User: The target is Methyltransferase type 11 from Roseburia.

Target sequence: MTEASRAFAGEHGAMNNWDKIWKKRTAKIENRATVFEMFKELKRADGFDTQDVQGYYEAFFLQWECMAQRIETGCAGTIGSLYEIGCGSGVNLYLFSALKHVAVLGGLDYSKNLIRIAQSVVPEADVGCEEALRVPTELRYDVVLADSVFQYFNDADYGQKVLERMWAKAGKMVVVTEVHDQEKKDEHMAYRRKCVENYDEVYAGLDKTFYTREMFLQFAEEHGGRCEIVQPDNELYWNNRFVFDCYLYKE

Starting minibinder sequence: MKELSKEQLELRVEALKFVVGFMERSEEEGLSEEEEDKFYDAFAPIMKGIRNGEITSKEEVYENFKERL

Predicted structure:
Amino acid sequence: MTEASRAFAGEHGAMNNWDKIWKKRTAKIENRATVFEMFKELKRADGFDTQDVQGYYEAFFLQWECMAQRIETGCAGTIGSLYEIGCGSGVNLYLFSALKHVAVLGGLDYSKNLIRIAQSVVPEADVGCEEALRVPTELRYDVVLADSVFQYFNDADYGQKVLERMWAKAGKMVVVTEVHDQEKKDEHMAYRRKCVENYDEVYAGLDKTFYTREMFLQFAEEHGGRCEIVQPDNELYWNNRFVFDCYLYKE
Amino acid sequence: MKELSKEQLELRVEALKFVVGFMERSEEEGLSEEEEDKFYDAFAPIMKGIRNGEITSKEEVYENFKERL
């Protein structure tokens, strides 16, 4: 402790109080820019390509904020725990930790390398490398989330089974976002073929799975819950025209 | 997550940028699974070192990656 510090605080606990205040100020993070930089790099790790569109990262971040607010509201103002199916590099888990201070986080992804990133970026989260149908349902989380992953399941029957596991694991909500809309499939595919030269050759074997809104509405009815279908409201993200978000509420 | 200083948060970004750069190179060059495993296994200790204040500069981040590769 310096002579200046002692003179400032005198000879007693005032030095400790000033040191404590100073440490809090230097550790206080007004670093939304740094959170945003982490978000961008995690999205890049997940394979998101934004080099052609200015503002895409901002649009995704705003979309996350809208989703997070709806989840928080659905949890009566406090998200106690959240588990993510297909967490990738952990971008959503990181944001829920950093911006919503969710204390209990978990997730799974099939990619070993992405899980290694997630484990390092969100070390407090319980994340593992596993397929969605093997998610353990014994430990419940307030919220079970799948964000932009349902299109990668083999077919809608597989997606239905994953939804069943998510529902069993959820205490309050199941959230499935960026679901590729079967009713807009032809328009969606036409748009992709227009935007990507030789689309069918480039994406051979990478077909996406499309879902009906009715699948989710009927799921909620059959399980005694409530389903809210939401059109993503951020028009800067081109894909939002062809997808819907589904919020399933227990009780 | 415990509160981190601005410098620690910036170093986490630098470490992650390095990992993303490696992912891009590995995709382009077709690196072996052993080479990838060695690299990704290094990330967790480096992030812990940043959090603990043991790694305090960009140069140390990069050097720690090199030491483990």
């Amino acid at each position: 402790m310096t002579e200046a510090s002692r003179a400032f605080a005198g000879e007693h606990g005032a030095m400790n109080n000033w040191d404590k205040i100073w440490k809090k100020r230097t550790a206080k993070i007004e670093n939304r820019a740094t959170v945003f930089e982490m978000f961008k790099e995690l999205k890049r790790a997940d394979g998101f390509d934004t080099q052609d569109v200015q503002g895409y990262y901002e649009a995704f971040f705003l979309q996350w904020e809208c989703m997070a607010q709806r989840i928080e509201t659905g949890c009566a103002g406090t998200i106690g725990s959240l588990y993510e199916i297909g967490c990738g590099s952990g971008v959503n888990l990181y944001l829920f930790s950093a911006l919503k201070h969710v204390a209990v986080l978990g997730g799974l992804d099939y990619s070993k390398n992405l899980i290694r990133i997630a484990q390092s970026v969100v070390p407090e989260a319980d994340v593992g490398c596993e397929e969605a149908l093997r998610v353990p349902t014994e430990l419940r989380y307030d919220v079970v989330l799948a964000d932009s992953v349902f299109q990668y399941f083999n077919d809608a029957d597989y997606g239905q089974k994953v939804l069943e596991r998510m529902w069993a694991k959820a205490g309050k909500m199941v959230v499935v976002t960026e679901v590729h809309d079967q009713e807009k499939k032809d328009e969606h595919m036409a748009y992709r073929r227009k935007c990507v030269e030789n689309y069918d050759e480039v994406y051979a074997g990478l077909d996406k799975t499309f879902y009906t809104r009715e699948m989710f509405l009927q799921f909620a009815e059959e399980h005694g819950g409530r389903c809210e279908i939401v059109q993503p409201d951020n028009e800067l993200y081109w894909n939002n025209r062809f997808v819907f978000d589904c919020y399933l509420y227990k009780e | 997550m415990k509160e981190l200083s601005k410098e620690q948060l910036e170093l986490r970004v630098e470490a992650l940028k390095f990992v993303v750069g490696f992912m891009e190179r590995s995709e382009e060059e077709g690196l072996s699974e052993e080479e990838e495993d060695k690299f990704y296994d290094a990330f967790a200790p480096i992030m812990k070192g940043i959090r603990n204040g043991e790694i305090t500069s960009k140069e140390e981040v990069y050097e720690n990656f090199k030491e483990r590769l």

Advisor: All the structures and binding outcomes discussed here are computed predictions, and none comes from an assay.

User: If you try D37Y in the binder as the first trial, what outcome for binding do you anticipate?

Advisor: A large predicted decline. Asp37, on the binder's second helix, forms salt bridges with the target's Lys112 and Arg116. Tyrosine still lies against both and hydrogen bonds to Arg116, but it has no negative charge, which is probably what this basic patch needs. The binder's Val19 and Met23 also lose touch with target Ile117, and a new salt bridge from binder Lys6 to target Glu30 does not compensate. The starting design remains the parent sequence.

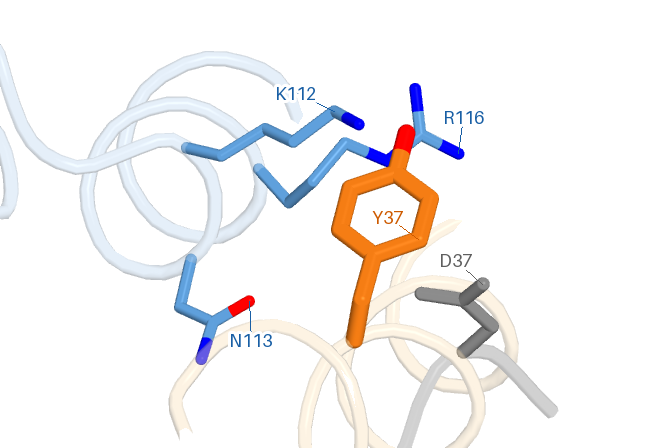
D37Y beside target Lys112, Asn113 and Arg116, with the old side chain in gray, the new one in orange and target residues in blue. These views use one predicted model apiece and draw its polar contacts as dashes; a bond that most other predictions lack is treated as absent in the text.

User: How does M23Y change affinity for the target?

Advisor: It is predicted to lower it sharply. Met23, on the binder's first helix, rests against the target's Ala45 and Ile117, whereas tyrosine finds no lasting contact. The rigid ring may be unable to settle where a slender, flexible chain fits. The mutation is dropped.

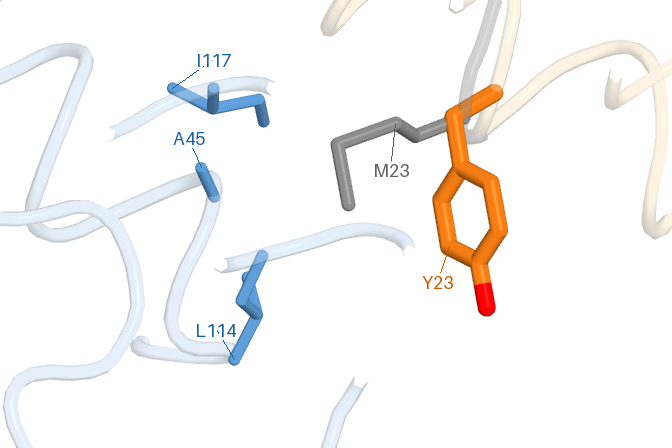
M23Y with target Ala45, Leu114 and Ile117.

User: Would L16F strengthen the binder's grip on the target?

Advisor: No, the modelled grip is far weaker. Leu16 sits midway along the first helix, nestled among the target's Met38, Glu41 and Leu42. With phenylalanine, the prediction gives no reliable bound arrangement, so there are no new contacts to interpret. One plausible reading is that the ring is too bulky for the site. Leucine stays.

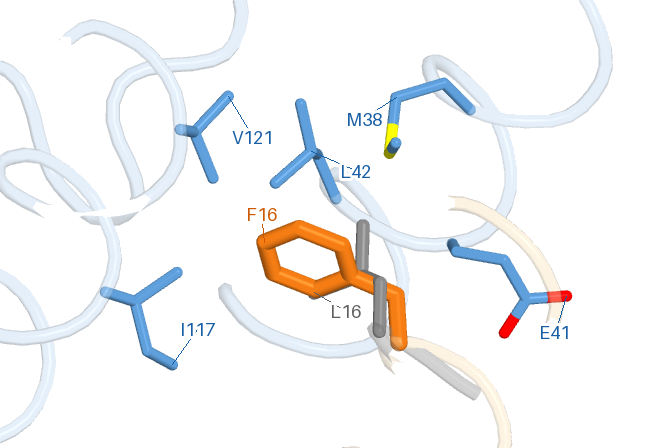
L16F among target Met38, Glu41, Leu42, Ile117 and Val121.

User: Suppose someone swaps in E24K. Is that an upgrade for binding?

Advisor: Yes, a predicted upgrade. Glu24, toward the end of the first helix, forms a salt bridge with target Arg44. Lysine pairs with target Asp49 instead, although this leaves its positive charge near Arg44, and binder Val20 slips away from target Ala45. The Asp49 pairing may outweigh the repulsion, but the contacts alone do not show why. E24K joins the parent sequence.

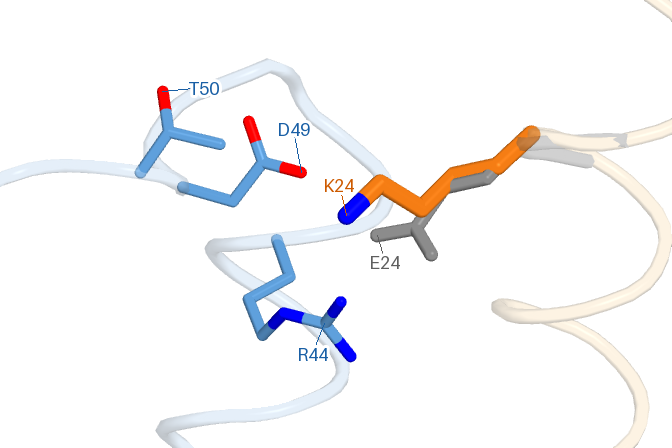
E24K near target Arg44, Asp49 and Thr50.

User: How would V20W change the interaction with the target?

Advisor: It would be expected to change binding very little. On the first helix, Val20 touches the target's Glu41 and Arg44, while tryptophan spans Arg44 and Asp49. Elsewhere, binder Arg51 meets target Pro123, but binder Phe43 leaves target Val121, and binder Ala44 loses its backbone hydrogen bond to target Ser120. Gains and losses seem to cancel, and the parent sequence keeps valine.

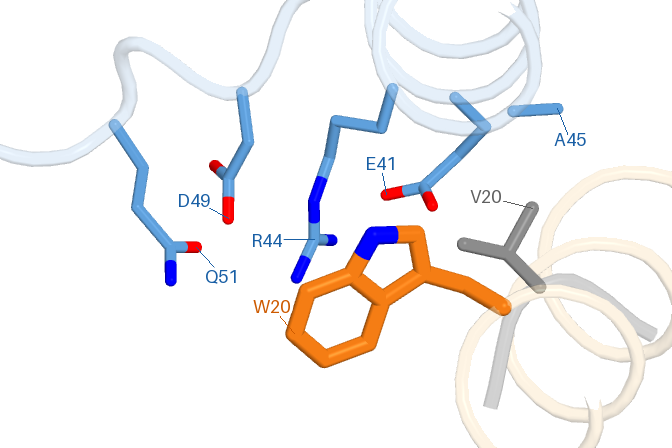
V20W with target Glu41, Arg44, Ala45 and Asp49.

User: What outcome do you anticipate from a trial of V13A?

Advisor: A steep decline in predicted binding. Val13, on the first helix, leans on the target's Glu37 and Met38, and alanine reaches only Met38. Binder Val20 regains target Ala45, but that is not enough. Valine's branched side chain probably fills space that a methyl group leaves open, so it is retained.

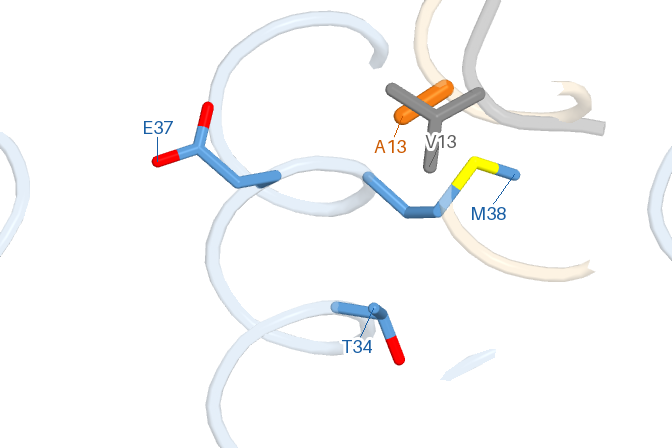
V13A beside target Thr34, Glu37 and Met38.

User: What does L16G do to affinity?

Advisor: It greatly lowers the computed affinity. Leucine's fit against target Met38, Glu41 and Leu42 gives way to glancing contact with Met38 and Val121. Other contacts shift too: the binder's N-terminal end reaches target His101 and Ala103, while binder Glu36 loses its hydrogen bond to target Asn113. Glycine likely leaves a hydrophobic gap and may loosen the helix. Together with L16F, this suggests a site sensitive to size in both directions. The parent sequence is unchanged.

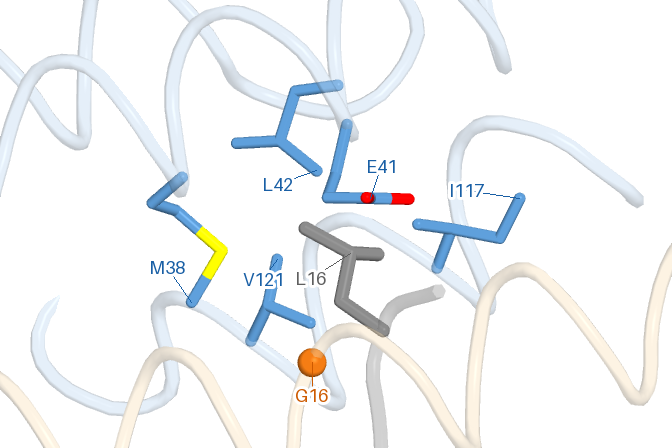
L16G with target Met38, Glu41, Leu42 and Val121.

User: Would M23Q tighten the binder's hold?

Advisor: Yes, it strengthens predicted binding. Methionine touches target Ala45 and Ile117. Glutamine gives up Ile117 but stays against Ala45 and hydrogen bonds to its backbone. Binder Val20 shifts from target Glu41 to Ala45, while binder Phe43 loses target Val121 and binder Ala44 loses its hydrogen bond to target Ser120. Unlike tyrosine, glutamine is about as slim as methionine, which may let it fit while adding a polar anchor. The parent sequence now carries M23Q/E24K.

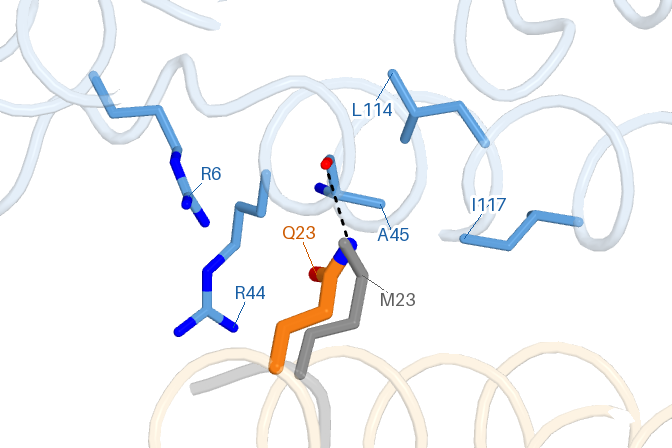
M23Q near target Arg44, Ala45, Leu114 and Ile117.

User: Suppose R51A goes in. Is that an upgrade?

Advisor: No, the prediction is more of a wash. In the parent sequence, Arg51 on the second helix lies against target Pro123, and alanine makes no persistent contact. That interaction apparently contributes little. With nothing gained, arginine stays.

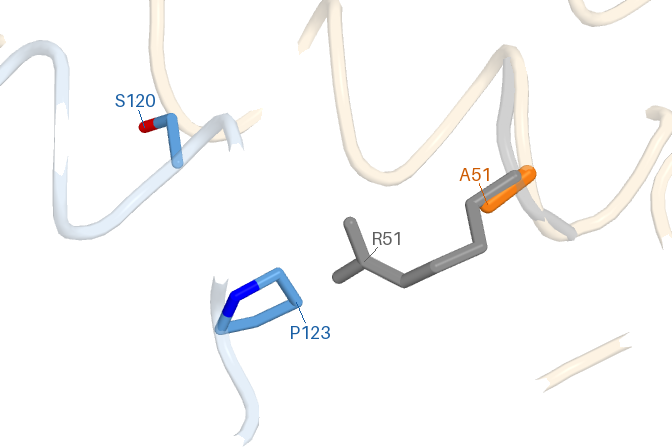
R51A beside target Ser120 and Pro123.

User: How would E33D affect the interaction?

Advisor: It would be expected to weaken it. Glu33, at the start of the second helix, forms a salt bridge with target Lys112. Aspartate has the same charge but makes no stable contact, presumably because it is a methylene group shorter and cannot reach. The mutation is set aside.

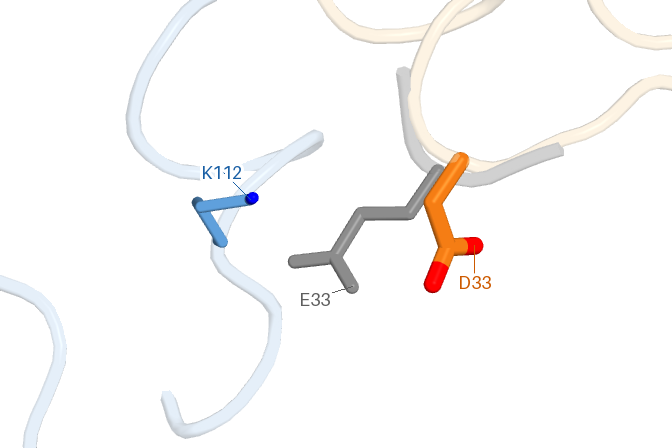
E33D with target Lys112.

User: If you try D41E, what do you anticipate for binding?

Advisor: A predicted decline. The binder's Asp41, on the second helix, forms a salt bridge with target Arg116, which glutamate merely grazes. Binder Lys24 also moves away from the like charge of target Arg44, with no net benefit. Here the extra length seems to misplace the carboxylate, so even a swap that preserves charge has a cost. Aspartate is kept.

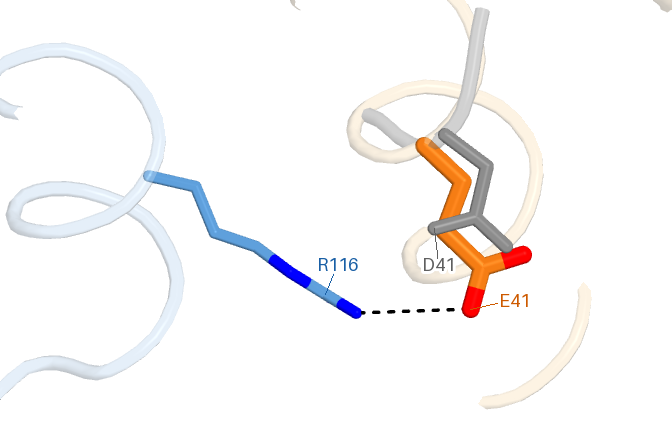
D41E with target Arg116.

User: How does L16Y change affinity?

Advisor: Predicted affinity falls a long way. Where leucine tucks against target Met38, Glu41 and Leu42, tyrosine leaves the binder without a trustworthy placement. This echoes phenylalanine and supports the inference that an aromatic ring does not fit here. Leu16 remains in the parent sequence.

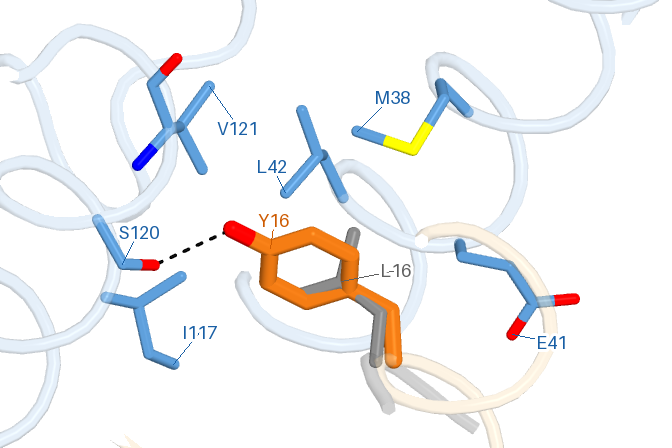
L16Y among target Met38, Glu41, Leu42, Ile117 and Val121.

User: Would D41T strengthen the grip?

Advisor: No, it weakens the modelled grip. Threonine hydrogen bonds to target Arg116 in place of aspartate's salt bridge, and binder Asp37 loses its bridge to target Lys112. Taken with D41E, this suggests that the position needs both a negative charge and a short reach. The parent sequence stands.

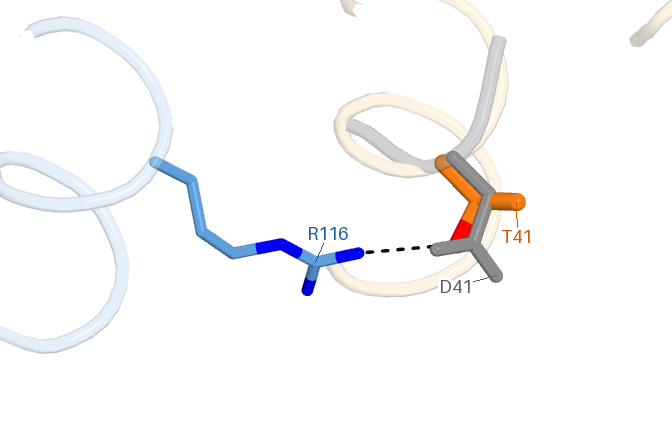
D41T beside target Arg116.

User: Suppose someone substitutes E36R. Does that count as an upgrade?

Advisor: No, it is a major downgrade in predicted binding. Glu36, on the second helix, hydrogen bonds to target Asn113, which arginine only brushes. The binder's Phe43 and Ala44 recover their contacts with target Val121 and Ser120, without rescuing the result. Besides losing the hydrogen bond, the mutation puts a positive charge on the helix facing target Lys112 and Arg116, which is likely unfavorable. It is not carried forward.

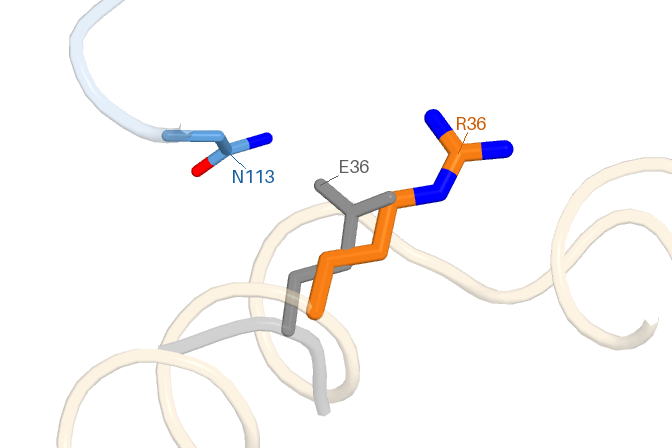
E36R with target Asn113.

User: How would R51L change the interaction?

Advisor: Computed binding stays about level. Leucine makes only faint contact with target Pro123, where arginine rests, while the binder's Met1 and Leu9 pick up target Tyr94 and Asn31, respectively. As with alanine, the position looks tolerant, and the parent sequence keeps Arg51.

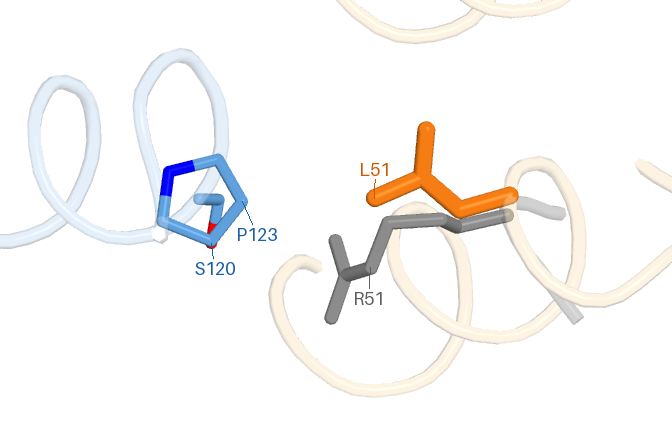
R51L near target Ser120 and Pro123.

User: What would you anticipate from a trial of V20M?

Advisor: A decline in predicted binding. Val20 now sits against target Arg44 and Ala45, and methionine keeps only Arg44. Binder Lys24 moves clear of Arg44 but also loses its salt bridge to target Asp49. Since the larger tryptophan is tolerated in an earlier parent sequence, that lost bridge may matter more than bulk. Valine stays.

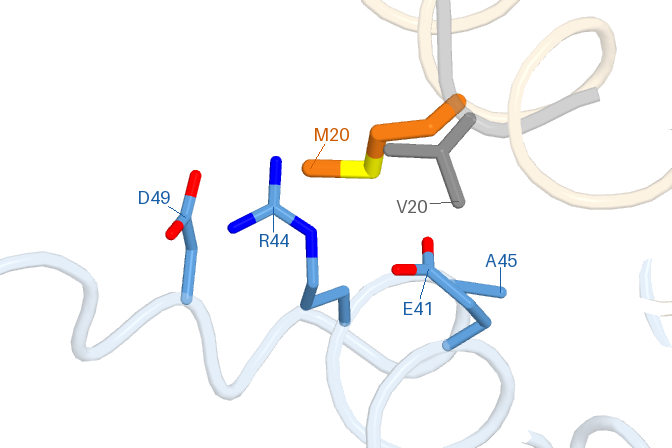
V20M with target Glu41, Arg44, Ala45 and Asp49.

User: How does V19Y affect affinity for the target?

Advisor: It is predicted to lower it. Both valine and tyrosine at this first-helix position touch target Ile117, but with the larger residue, binder Tyr40 loses its own contact with Ile117. The new ring may crowd out its neighbor. Binder Lys24 trades its charge clash with target Arg44 for a hydrogen bond to that residue's backbone, which does not make up the difference. The mutation is left out.

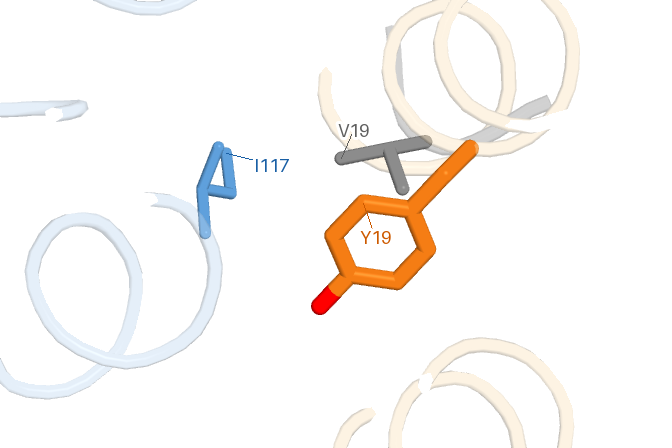
V19Y beside target Ile117.

User: Would R12L strengthen how the binder grips the target?

Advisor: Yes, binding is predicted to be stronger. Arg12, on the first helix, lies against target Met38 and hydrogen bonds to the backbone of target Val121. Leucine keeps the Met38 contact, while binder Arg51 takes over hydrogen bonding to the Val121 backbone and binder Met1 reaches target Ser97. A compact hydrophobic side chain probably suits Met38 better, especially with the polar role covered from elsewhere. R12L enters the parent sequence.

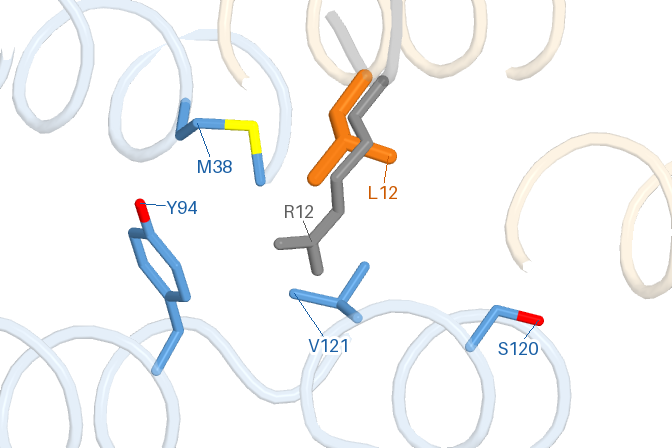
R12L with target Met38, Tyr94, Ser120 and Val121.

User: Which design ranks highest overall?

Advisor: The variant carrying R12L/M23Q/E24K. Its predicted binding is far better than that of the starting design, and its interface is modelled with confidence.

Final sequence: MKELSKEQLELLVEALKFVVGFQKRSEEEGLSEEEEDKFYDAFAPIMKGIRNGEITSKEEVYENFKERL

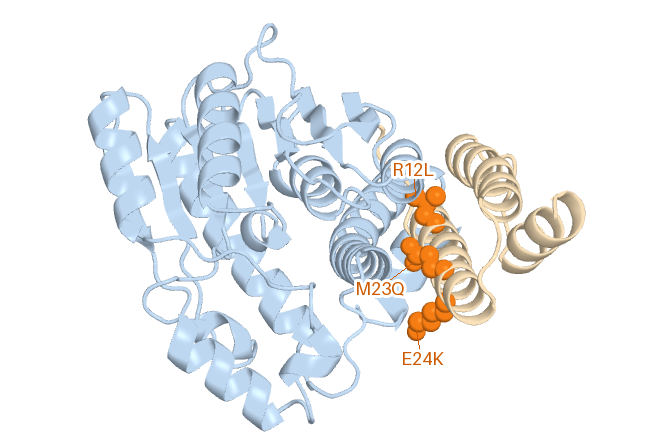
The whole complex, with the target in pale blue, the binder in pale orange and the R12L/M23Q/E24K side chains as orange spheres.

User: What does this target want from a binder?

Advisor: On the binder's first helix, the predictions favor medium-sized aliphatic side chains: Leu12, Val13 and Leu16 around target Met38, Val19 against target Ile117, and Val20 by target Arg44 and Ala45. Farther along, they favor polar residues, with Gln23 bonding to the backbone of target Ala45 and Lys24 pairing with target Asp49.

On the second helix, they favor acids of matching length: Glu33 for target Lys112, Glu36 for target Asn113, Asp37 for target Lys112 and Arg116, and Asp41 for target Arg116. The binder's Tyr40, Phe43 and Met47 cover the target surface around Ile117, Ser120 and Val121, though no trial tests them, and binder position 51 tolerates both replacements tried.

The predictions argue against aromatic rings at binder positions 16, 19 and 23, shrinking positions 13 or 16, and methionine at 20. They also disfavor removing or reversing the negative charges of those second-helix acids, or treating aspartate and glutamate as interchangeable.